User: Which surface of the target does this binder cover? The target is a META domain-containing protein from Rhodobacterales, and the design is a 75-residue minibinder.

Target sequence: MRAAASLALALSLLSSVAMAGDLGPRLGPDGAWQVIELDGAEIAPSDNVVVSFNAGRISGNSGCNRFSGSYDLTRGLSFGGLAMTRMACPGRRGELEASFTAAMDRVNDWRFTDVEGAGTELQLLRDARPVLRALLQP

Starting binder: RRTRTITIPAPKNDAVADAVLEALASGAVPFSLDDGEGPLSPEDFAELLRVAGLSPDDFDDGPDHYQSFMFTVDD

In silico complex, binder last:
Amino acid sequence: MRAAASLALALSLLSSVAMAGDLGPRLGPDGAWQVIELDGAEIAPSDNVVVSFNAGRISGNSGCNRFSGSYDLTRGLSFGGLAMTRMACPGRRGELEASFTAAMDRVNDWRFTDVEGAGTELQLLRDARPVLRALLQP
Amino acid sequence: RRTRTITIPAPKNDAVADAVLEALASGAVPFSLDDGEGPLSPEDFAELLRVAGLSPDDFDDGPDHYQSFMFTVDD
């Protein structure tokens, strides 16, 4: 009875490791992820905050500028410095870019969930707490 | 982390811009010049094109067609 319960817990941990070990485009299927929430604030599709993953690279749009960078999985998830175009964006777009880049700098893990009616959701995490949520673009 | 900004002729399209961004983000371009210098030297631009797999024909040719890029150079 105790041995069976311990085995079940070990299998659950192995399942979690298996999901974390599925690496590259290891942060999800090919395609672009539409960010829908950033630090608790709702992000609309018209805000153009989008991330894509391919072969160890992350790219997309911050709401203002295009970007590219790398990700590293040796200690959870971290993004290297981003290369970005340098367009000045006043108002909301500039605020979104600042929030996006600050959030990406804090990320140290990720999680996938299924959202009924919406499909797969990607969450980028800091210490198990979501800093960014995104849906796979149709 | 330190950031650097460079100015180059504007890429003709998004695919060229993305190739530039990937080259900059890779850290493989040997930029030896210091921060904040403005336009990239012809020698450094040639190195950027080599790393990115691009040619001068992928960029606009005119005095008013420039694009700035920002990227990090170390931890």
């Amino acid at each position: 009875m105790r041995a069976a319960a311990s085995l079940a817990l070990a299998l659950s941990l192995l399942s979690s490791v298996a999901m974390a070990g599925d690496l590259g485009p290891r942060l999800g299927p090919d395609g672009a992820w539409q960010v829908i929430e950033l630090d608790g604030a709702e992000i609309a599709p018209s805000d153009n905050v989008v991330v894509s993953f391919n072969a160890g690279r992350i790219s997309g749009n911050s709401g203002c500028n295009r970007f590219s960078g790398s990700y590293d999985l040796t200690r959870g998830l971290s993004f290297g410095g981003l290369a970005m175009t340098r367009m000045a964006c006043p108002g909301r777009r500039g605020e979104l870019e600042a929030s996006f880049t600050a959030a990406m700098d804090r990320v140290n893990d990720w999680r996938f969930t299924d959202v009924e009616g919406a499909g797969t959701e990607l969450q980028l995490l800091r210490d198990a707490r979501p800093v960014l949520r995104a849906l796979l673009q149709p | 982390r330190r950031t650097r900004t460079i100015t180059i002729p504007a890429p003709k399209n998004d695919a060229v811009a993305d190739a530039v961004l990937e080259a900059l983000a890779s850290g493989a371009v040997p930029f030896s010049l210091d921060d904040g210098e403005g336009p990239l030297s012809p020698e450094d631009f040639a190195e950027l094109l080599r790393v990115a797999g691009l040619s001068p024909d992928d960029f606009d040719d005119g005095p008013d067609h420039y694009q700035s890029f920002m990227f990090t150079v170390d931890d």

Expert: It covers a patch of strands and adjoining loops. The target's strands contribute Arg57, Arg66 to Gly69 and Ala83 to Thr85, and its loops add Gly81, Leu82 and Arg86. The binder lays its first helix across this patch and runs its second strand beside target Met84 and Arg86, joined to them by backbone hydrogen bonds.

Every structure and binding outcome discussed here is computed rather than measured. Each step is compared with the parent sequence, meaning the best design up to that point.

User: What does Leu21→Phe/Glu22→Asn do?

Expert: In the binder's helix, Leu21 rests against target Arg66, Phe67, Ala83 and Met84, while Glu22 grazes target Arg57 and Ser68. The variant ranks far lower, so the parent sequence stays. No reliable bound arrangement emerges. A rigid phenyl ring may not fit the space that leucine fills, but this step cannot separate the two mutations.

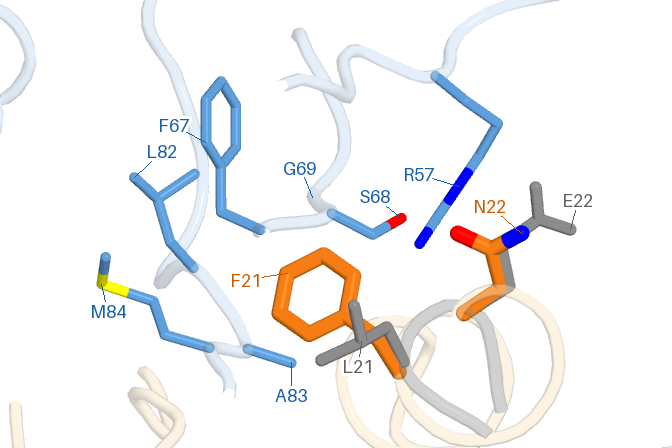
Leu21→Phe/Glu22→Asn overlaid on the parent's pose, with old side chains in gray, new ones in orange, and target residues including Arg57, Phe67, Ala83 and Met84 in blue. In every panel, a dashed line is a polar contact in that particular model; a bond that most other predictions lack is treated as absent in the text.

User: How about Asp14→Asn/Met70→Ile?

Expert: Binder Asp14, in the helix, forms a salt bridge with target Arg66. Binder Met70, in the second strand, lies against target Met84 and shares a backbone hydrogen bond with it. The predicted effect is positive, and both mutations enter the parent sequence.

Asn14 still touches target Arg66, without the salt bridge. Ile70 keeps methionine's contacts and also reaches target Arg86. Beta-branched side chains suit strands, so isoleucine may steady the pairing while adding packing, although either mutation could be responsible for the gain.

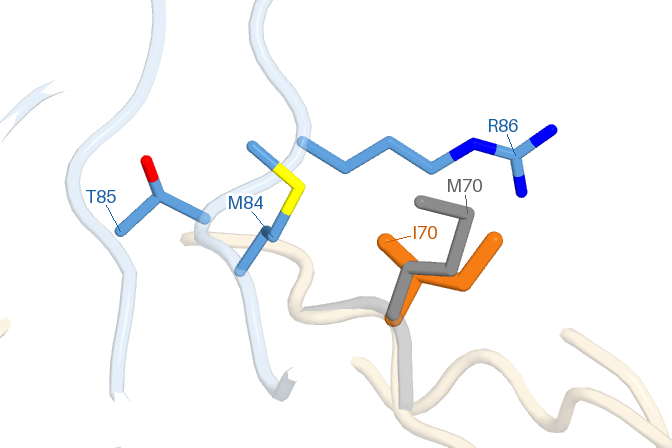
Met70→Ile beside target Met84, Thr85 and Arg86.

User: What happens with Leu21→Ala?

Expert: This shortens the binder leucine that spans target Arg66, Phe67, Ala83 and Met84. It is predicted to impair binding severely and is not kept. The binder no longer has a dependable placement on the target. Alanine suits a helix well, so the likely cause is lost hydrophobic packing: a methyl group cannot fill the same space.

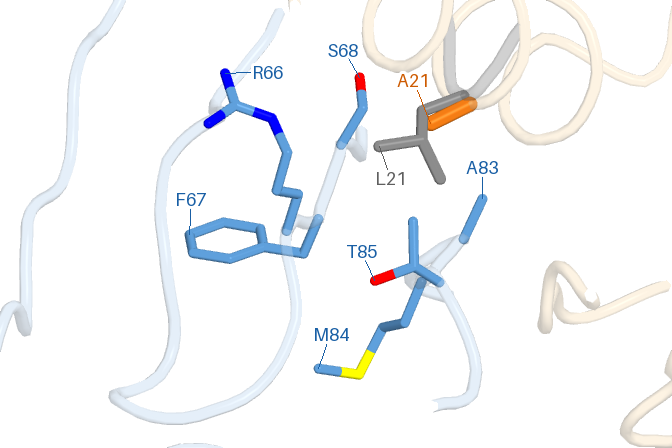
Leu21→Ala overlaid on the parent's pose, near target Arg66, Phe67, Ala83 and Met84.

User: And Asn14→Asp/Leu21→Ala?

Expert: Binder Asn14 touches target Arg66, which also belongs to the patch under binder Leu21. The pair ranks far below the parent sequence and is dropped. Its bound structure is too uncertain to read. Restoring a negative charge near the arginine apparently cannot make up for the missing leucine.

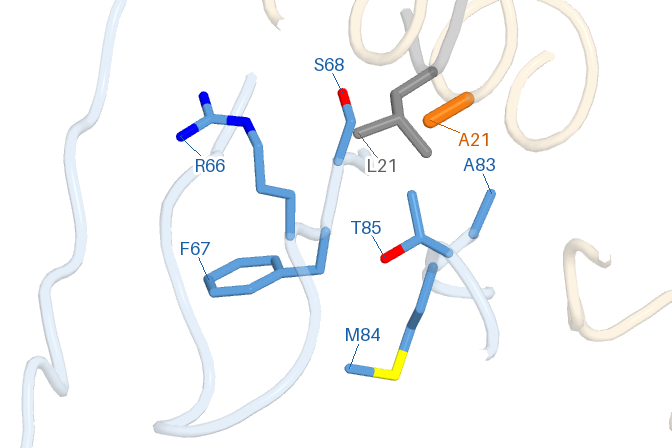
Leu21→Ala with target Arg66, Phe67, Ala83 and Met84.

User: What is predicted for Leu21→Ala/Gln67→Met?

Expert: Binder Leu21 covers the patch around target Phe67 and Ala83, and binder Gln67, in the second strand, leans on target Thr85. The predicted effect is strongly negative, leaving the parent sequence in place. No trustworthy complex is available to inspect. Losing the leucine is enough to account for this, so little can be learned about the methionine.

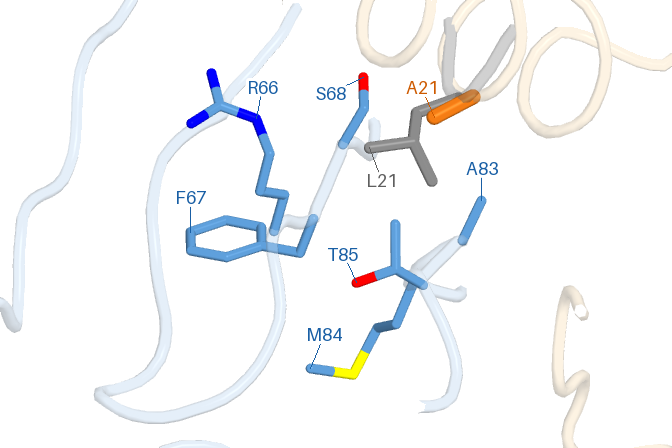
Leu21→Ala superimposed on the parent's pose, with target Phe67, Ala83, Met84 and Thr85.

User: How does Ala25→Asp/Phe71→Ser fare?

Expert: Ala25, in the binder's helix, lightly brushes target Ser68, Gly69 and Ala83. Phe71, in its second strand, sits against target Ala83. This variant ranks much lower and is set aside.

Asp25 gains a salt bridge to target Arg57 and hydrogen bonds to target Ser68 and the Gly69 backbone, while Ser71 still meets target Ala83. These polar gains may be outweighed by the cost of stripping water from aspartate, by the loss of the aromatic ring, or by both.

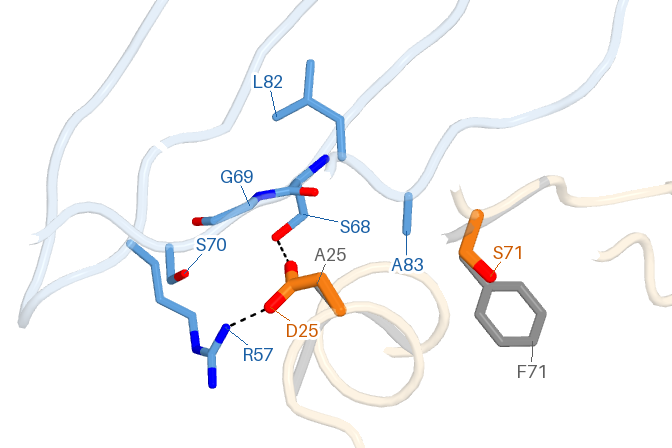
Ala25→Asp/Phe71→Ser among target Arg57, Ser68, Gly69 and Ala83.

User: What about Thr5→Glu/Thr72→Gln?

Expert: Thr5, in the binder's first strand, touches and hydrogen-bonds to target Arg86, and binder Thr72 contacts target Gly81. The ranking is essentially unchanged, and the parent sequence is retained. Glu5 stays against the arginine without the hydrogen bond, and Gln72 stays against the glycine. Both positions seem tolerant, unless opposing effects cancel.

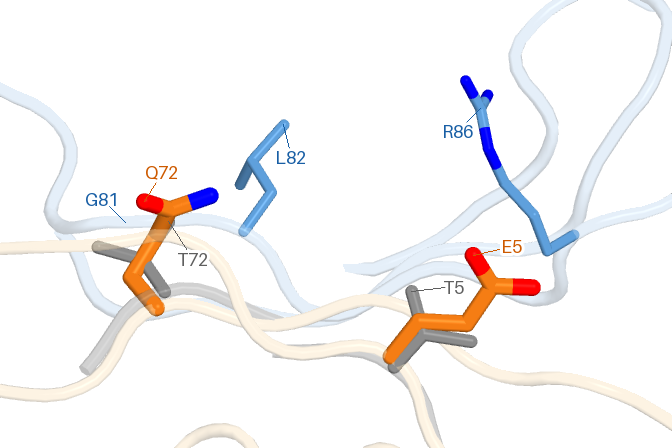
Thr5→Glu/Thr72→Gln with target Gly81, Leu82 and Arg86.

User: What does Phe71→Tyr do?

Expert: It adds a hydroxyl to the binder ring that rests on target Ala83. The predicted effect is neutral, so phenylalanine stays. Tyr71 makes the same contact, suggesting that the ring does the work and the hydroxyl adds little.

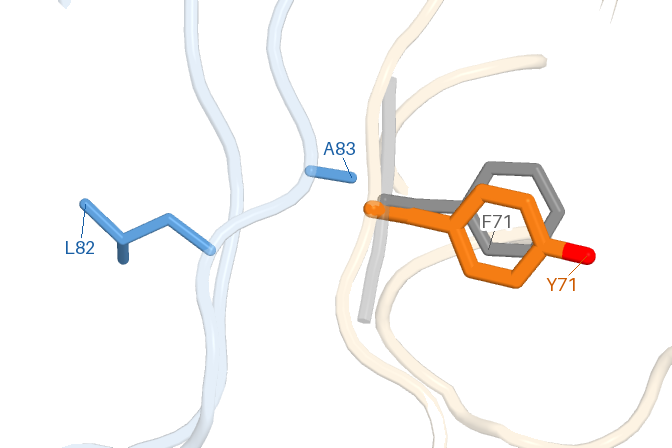
Phe71→Tyr beside target Leu82 and Ala83.

User: And Gln67→Arg/Ser68→Glu in the binder's second strand?

Expert: Binder Gln67 contacts target Thr85, and binder Ser68 pairs its backbone with target Arg86. Together the mutations are predicted to impair binding, and neither is kept.

Glu68 preserves the backbone bond and adds a salt bridge to that arginine. Arg67 finds no consistent partner, though binder Leu21 now reaches target Thr85. Losing the glutamine's packing may cost more than an exposed salt bridge returns, but the two effects are not separated.

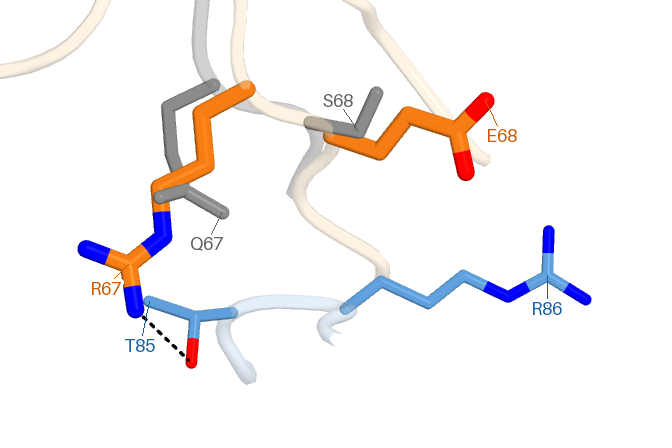
Gln67→Arg/Ser68→Glu next to target Thr85 and Arg86.

User: How does Glu37→Met/Ile70→Phe compare?

Expert: Glu37, in a binder loop, forms a salt bridge with target Arg86, and binder Ile70 lies against target Met84 and Arg86. The variant ranks lower, so the parent sequence stands.

Met37 makes no lasting target contact. Phe70 keeps the backbone bond and the arginine contact but stops packing against target Met84. Binder Thr72 gains hydrogen bonding to target Leu82, and binder Leu21 reaches target Thr85. The lost salt bridge, the lost packing or both presumably outweigh these additions.

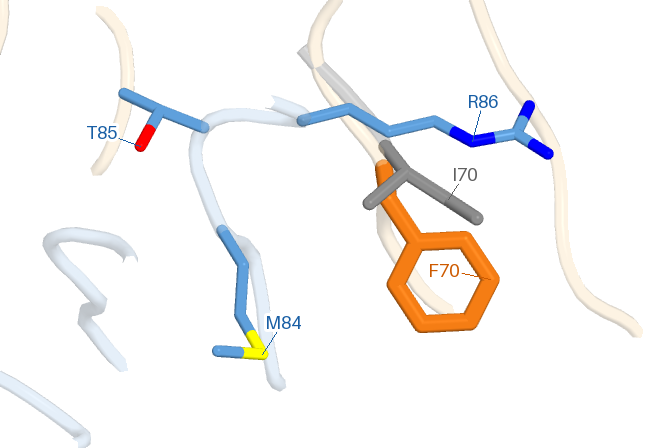
Ile70→Phe with target Met84, Thr85 and Arg86.

User: What happens with Phe71→Met?

Expert: The binder ring over target Ala83 becomes a flexible hydrophobic chain. The predicted effect is large and negative, and the mutation is discarded. Met71 only skims target Leu82 and Ala83. Along the binder's strand, Gln67 loses target Thr85, although Ser68 gains packing on target Arg86 and Thr72 a backbone bond to target Leu82. Since tyrosine is tolerated, this position probably needs the broad, flat shape of an aromatic ring.

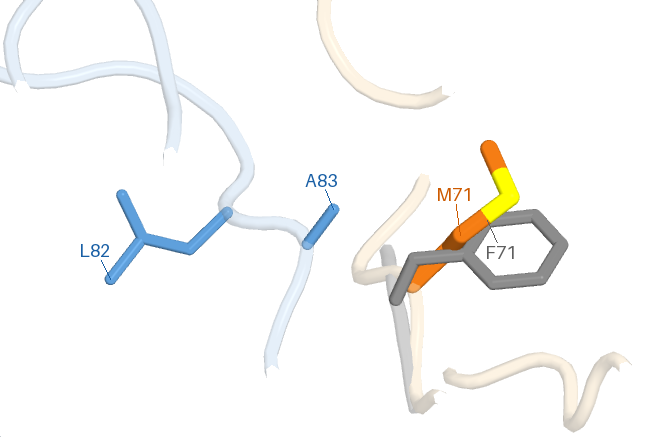
Phe71→Met beside target Leu82 and Ala83.

User: What about Ile70→Tyr/Thr72→Ala?

Expert: Binder Ile70 contacts target Met84 and Arg86, and binder Thr72 meets target Gly81. This step ranks lower and is not carried forward. Ala72 still touches the glycine. Tyr70, like phenylalanine, retains the backbone bond and arginine contact but loses packing on target Met84. The repeated pattern suggests that rings fit poorly here, though neither ring appears as a lone mutation.

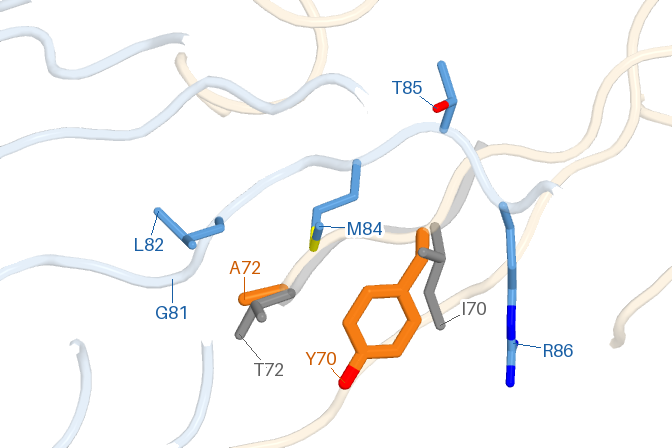
Ile70→Tyr/Thr72→Ala with target Gly81, Met84 and Arg86.

User: What is predicted for Ser68→Arg?

Expert: Binder Ser68 shares a backbone hydrogen bond with target Arg86. The mutation is predicted to impair binding greatly, so serine remains. The backbone bond survives, and binder Leu21 picks up target Thr85, but the new positive charge sits close to target Arg86. Repulsion between the arginines is the likely cause.

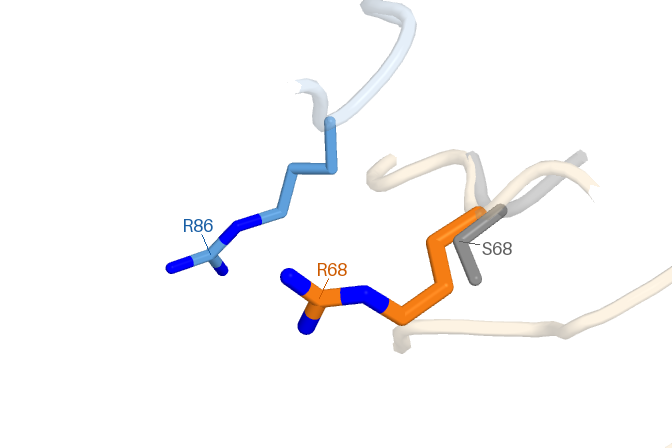
Ser68→Arg next to target Arg86.

User: And Leu21→Met/Ser68→Lys?

Expert: Binder Leu21 sits on target Arg66, Phe67, Ala83 and Met84, while binder Ser68 pairs with target Arg86. The combination ranks far lower and is dropped. The binder's position becomes uncertain, so there are no contacts to explain the result. Lysine may bring the same repulsion as arginine, and flexible methionine may fit less snugly than leucine.

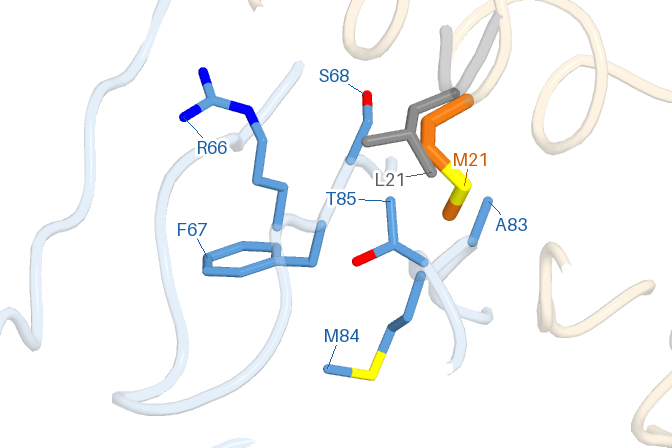
Leu21→Met overlaid on the parent's pose, near target Arg66, Phe67, Ala83 and Met84.

User: How does Leu24→Glu/Phe69→Tyr fare?

Expert: Leu24, in the binder's helix, has only a glancing contact with target Ala83, and Phe69, in its second strand, rests on target Thr85. The predicted effect is strongly negative, and the parent sequence is unchanged. No convincing bound structure results. A charge replacing leucine could disturb the binder's own hydrophobic packing, or the added hydroxyl could lack room, but both ideas are conjecture.

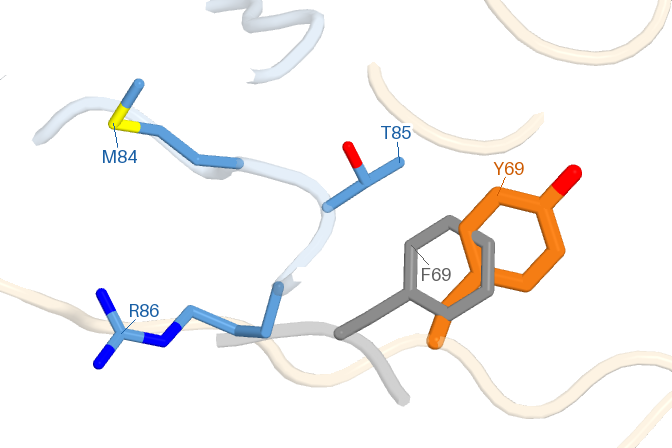
Phe69→Tyr with target Met84, Thr85 and Arg86.

User: What does Ala17→Val do?

Expert: Ala17 lies in the binder's helix and has no persistent contact with the target. The mutation is predicted to improve binding and joins the parent sequence. Val17 reaches target Arg66, while binder Glu22 loses its contact with target Arg57. Arginine offers a hydrocarbon stem as well as a charged tip, and valine's extra methyl groups plausibly fill a gap beside it.

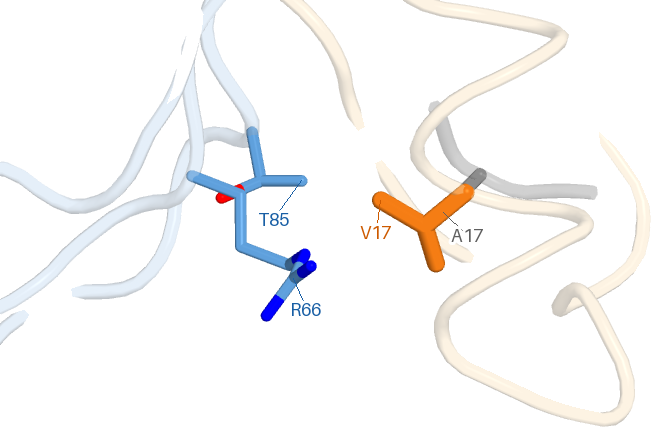
Ala17→Val beside target Arg66 and Thr85.

User: What about Ala25→Asp by itself?

Expert: In this parent sequence, binder Ala25 sits against target Ser68. The variant ranks lower, so alanine is retained. Asp25 contacts target Arg57, Ser68 and Gly69 and again forms a salt bridge with the arginine. Partly burying a carboxylate probably costs more than the bridge repays. The larger drop with Ala25→Asp/Phe71→Ser suggests an added penalty for losing the ring, although the parents differ.

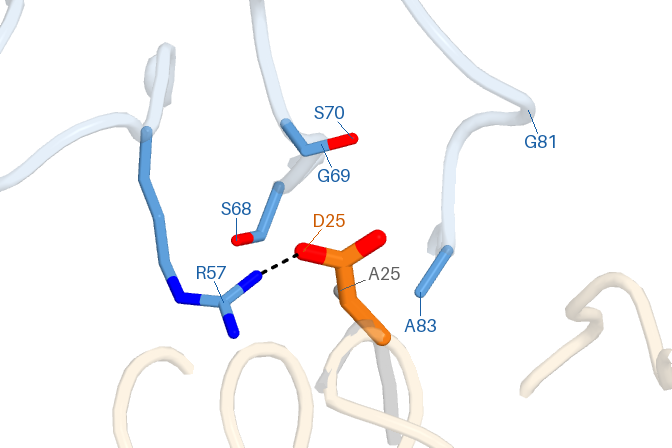
Ala25→Asp among target Arg57, Ser68 and Gly69.

User: How does Leu21→Ala behave with Val17 present?

Expert: Binder Leu21 still spans target Arg66, Phe67, Ala83 and Met84. The variant ranks far lower and is not adopted. Once more the binder cannot be placed reliably, so the valine one helical turn away seems unable to substitute for leucine's packing.

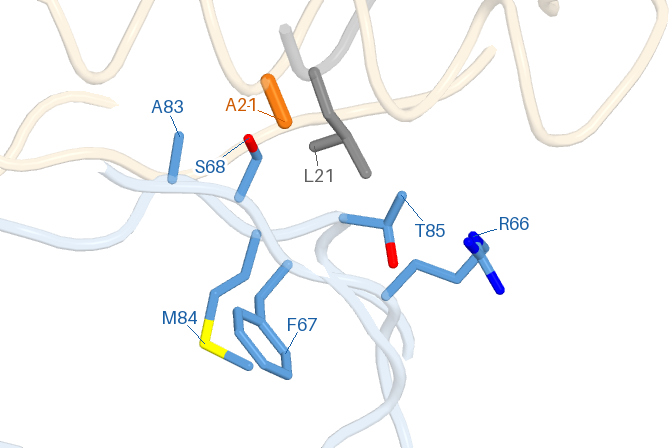
Leu21→Ala near target Arg66, Phe67, Ala83 and Met84.

User: And Leu21→Ala/Gln67→Met on this parent sequence?

Expert: Binder Leu21 covers that same patch, and binder Gln67 touches target Thr85. The pair is predicted to impair binding sharply and is rejected. It yields no credible bound arrangement, in keeping with every other variant that lacks the leucine.

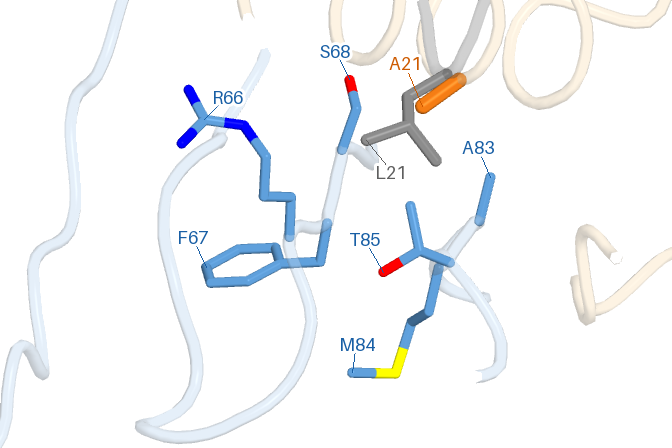
Leu21→Ala laid over the parent's pose, with target Phe67, Ala83, Met84 and Thr85.

User: Which design ranks highest overall?

Expert: The one carrying Asp14→Asn/Ala17→Val/Met70→Ile. It ranks far higher than the starting design, and its interface is predicted with confidence.

Final binder: RRTRTITIPAPKNNAVVDAVLEALASGAVPFSLDDGEGPLSPEDFAELLRVAGLSPDDFDDGPDHYQSFIFTVDD

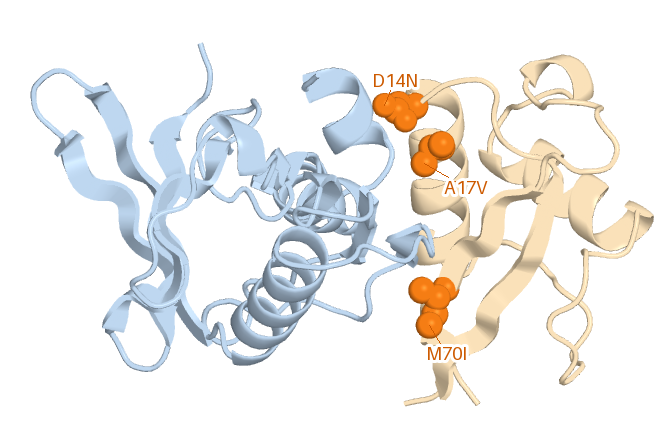
The whole final complex, with the target in pale blue, the binder in pale orange, and the side chains that differ from the start as orange spheres.

User: What does this target want from a binder?

Expert: The predictions favor close hydrophobic packing from a helix, beside a strand that pairs with the backbone of target Met84 and Arg86. On the binder's helix, they favor leucine at position 21, spanning target Arg66, Phe67, Ala83 and Met84. Binder Val17 adds packing against target Arg66, which also touches binder Asn14 and forms a salt bridge with binder Asp18. At binder position 25, small, uncharged alanine is preferred to aspartate.

On the binder's strand, they favor an aromatic ring at position 71, over target Ala83, and small, neutral serine at 68. An aliphatic side chain such as isoleucine appears to suit position 70, though that evidence comes from paired mutations. Binder Gln67 and Phe69 cover target Thr85, with their separate contributions unresolved, while binder positions 5 and 72 look more permissive.

The changes to avoid in the binder are shrinking Leu21, removing the ring at 71 and placing a positive charge at 68, beside target Arg86. Well-fitted packing is also best not traded for a salt bridge, since every variant seen to gain one ranks lower than its parent sequence.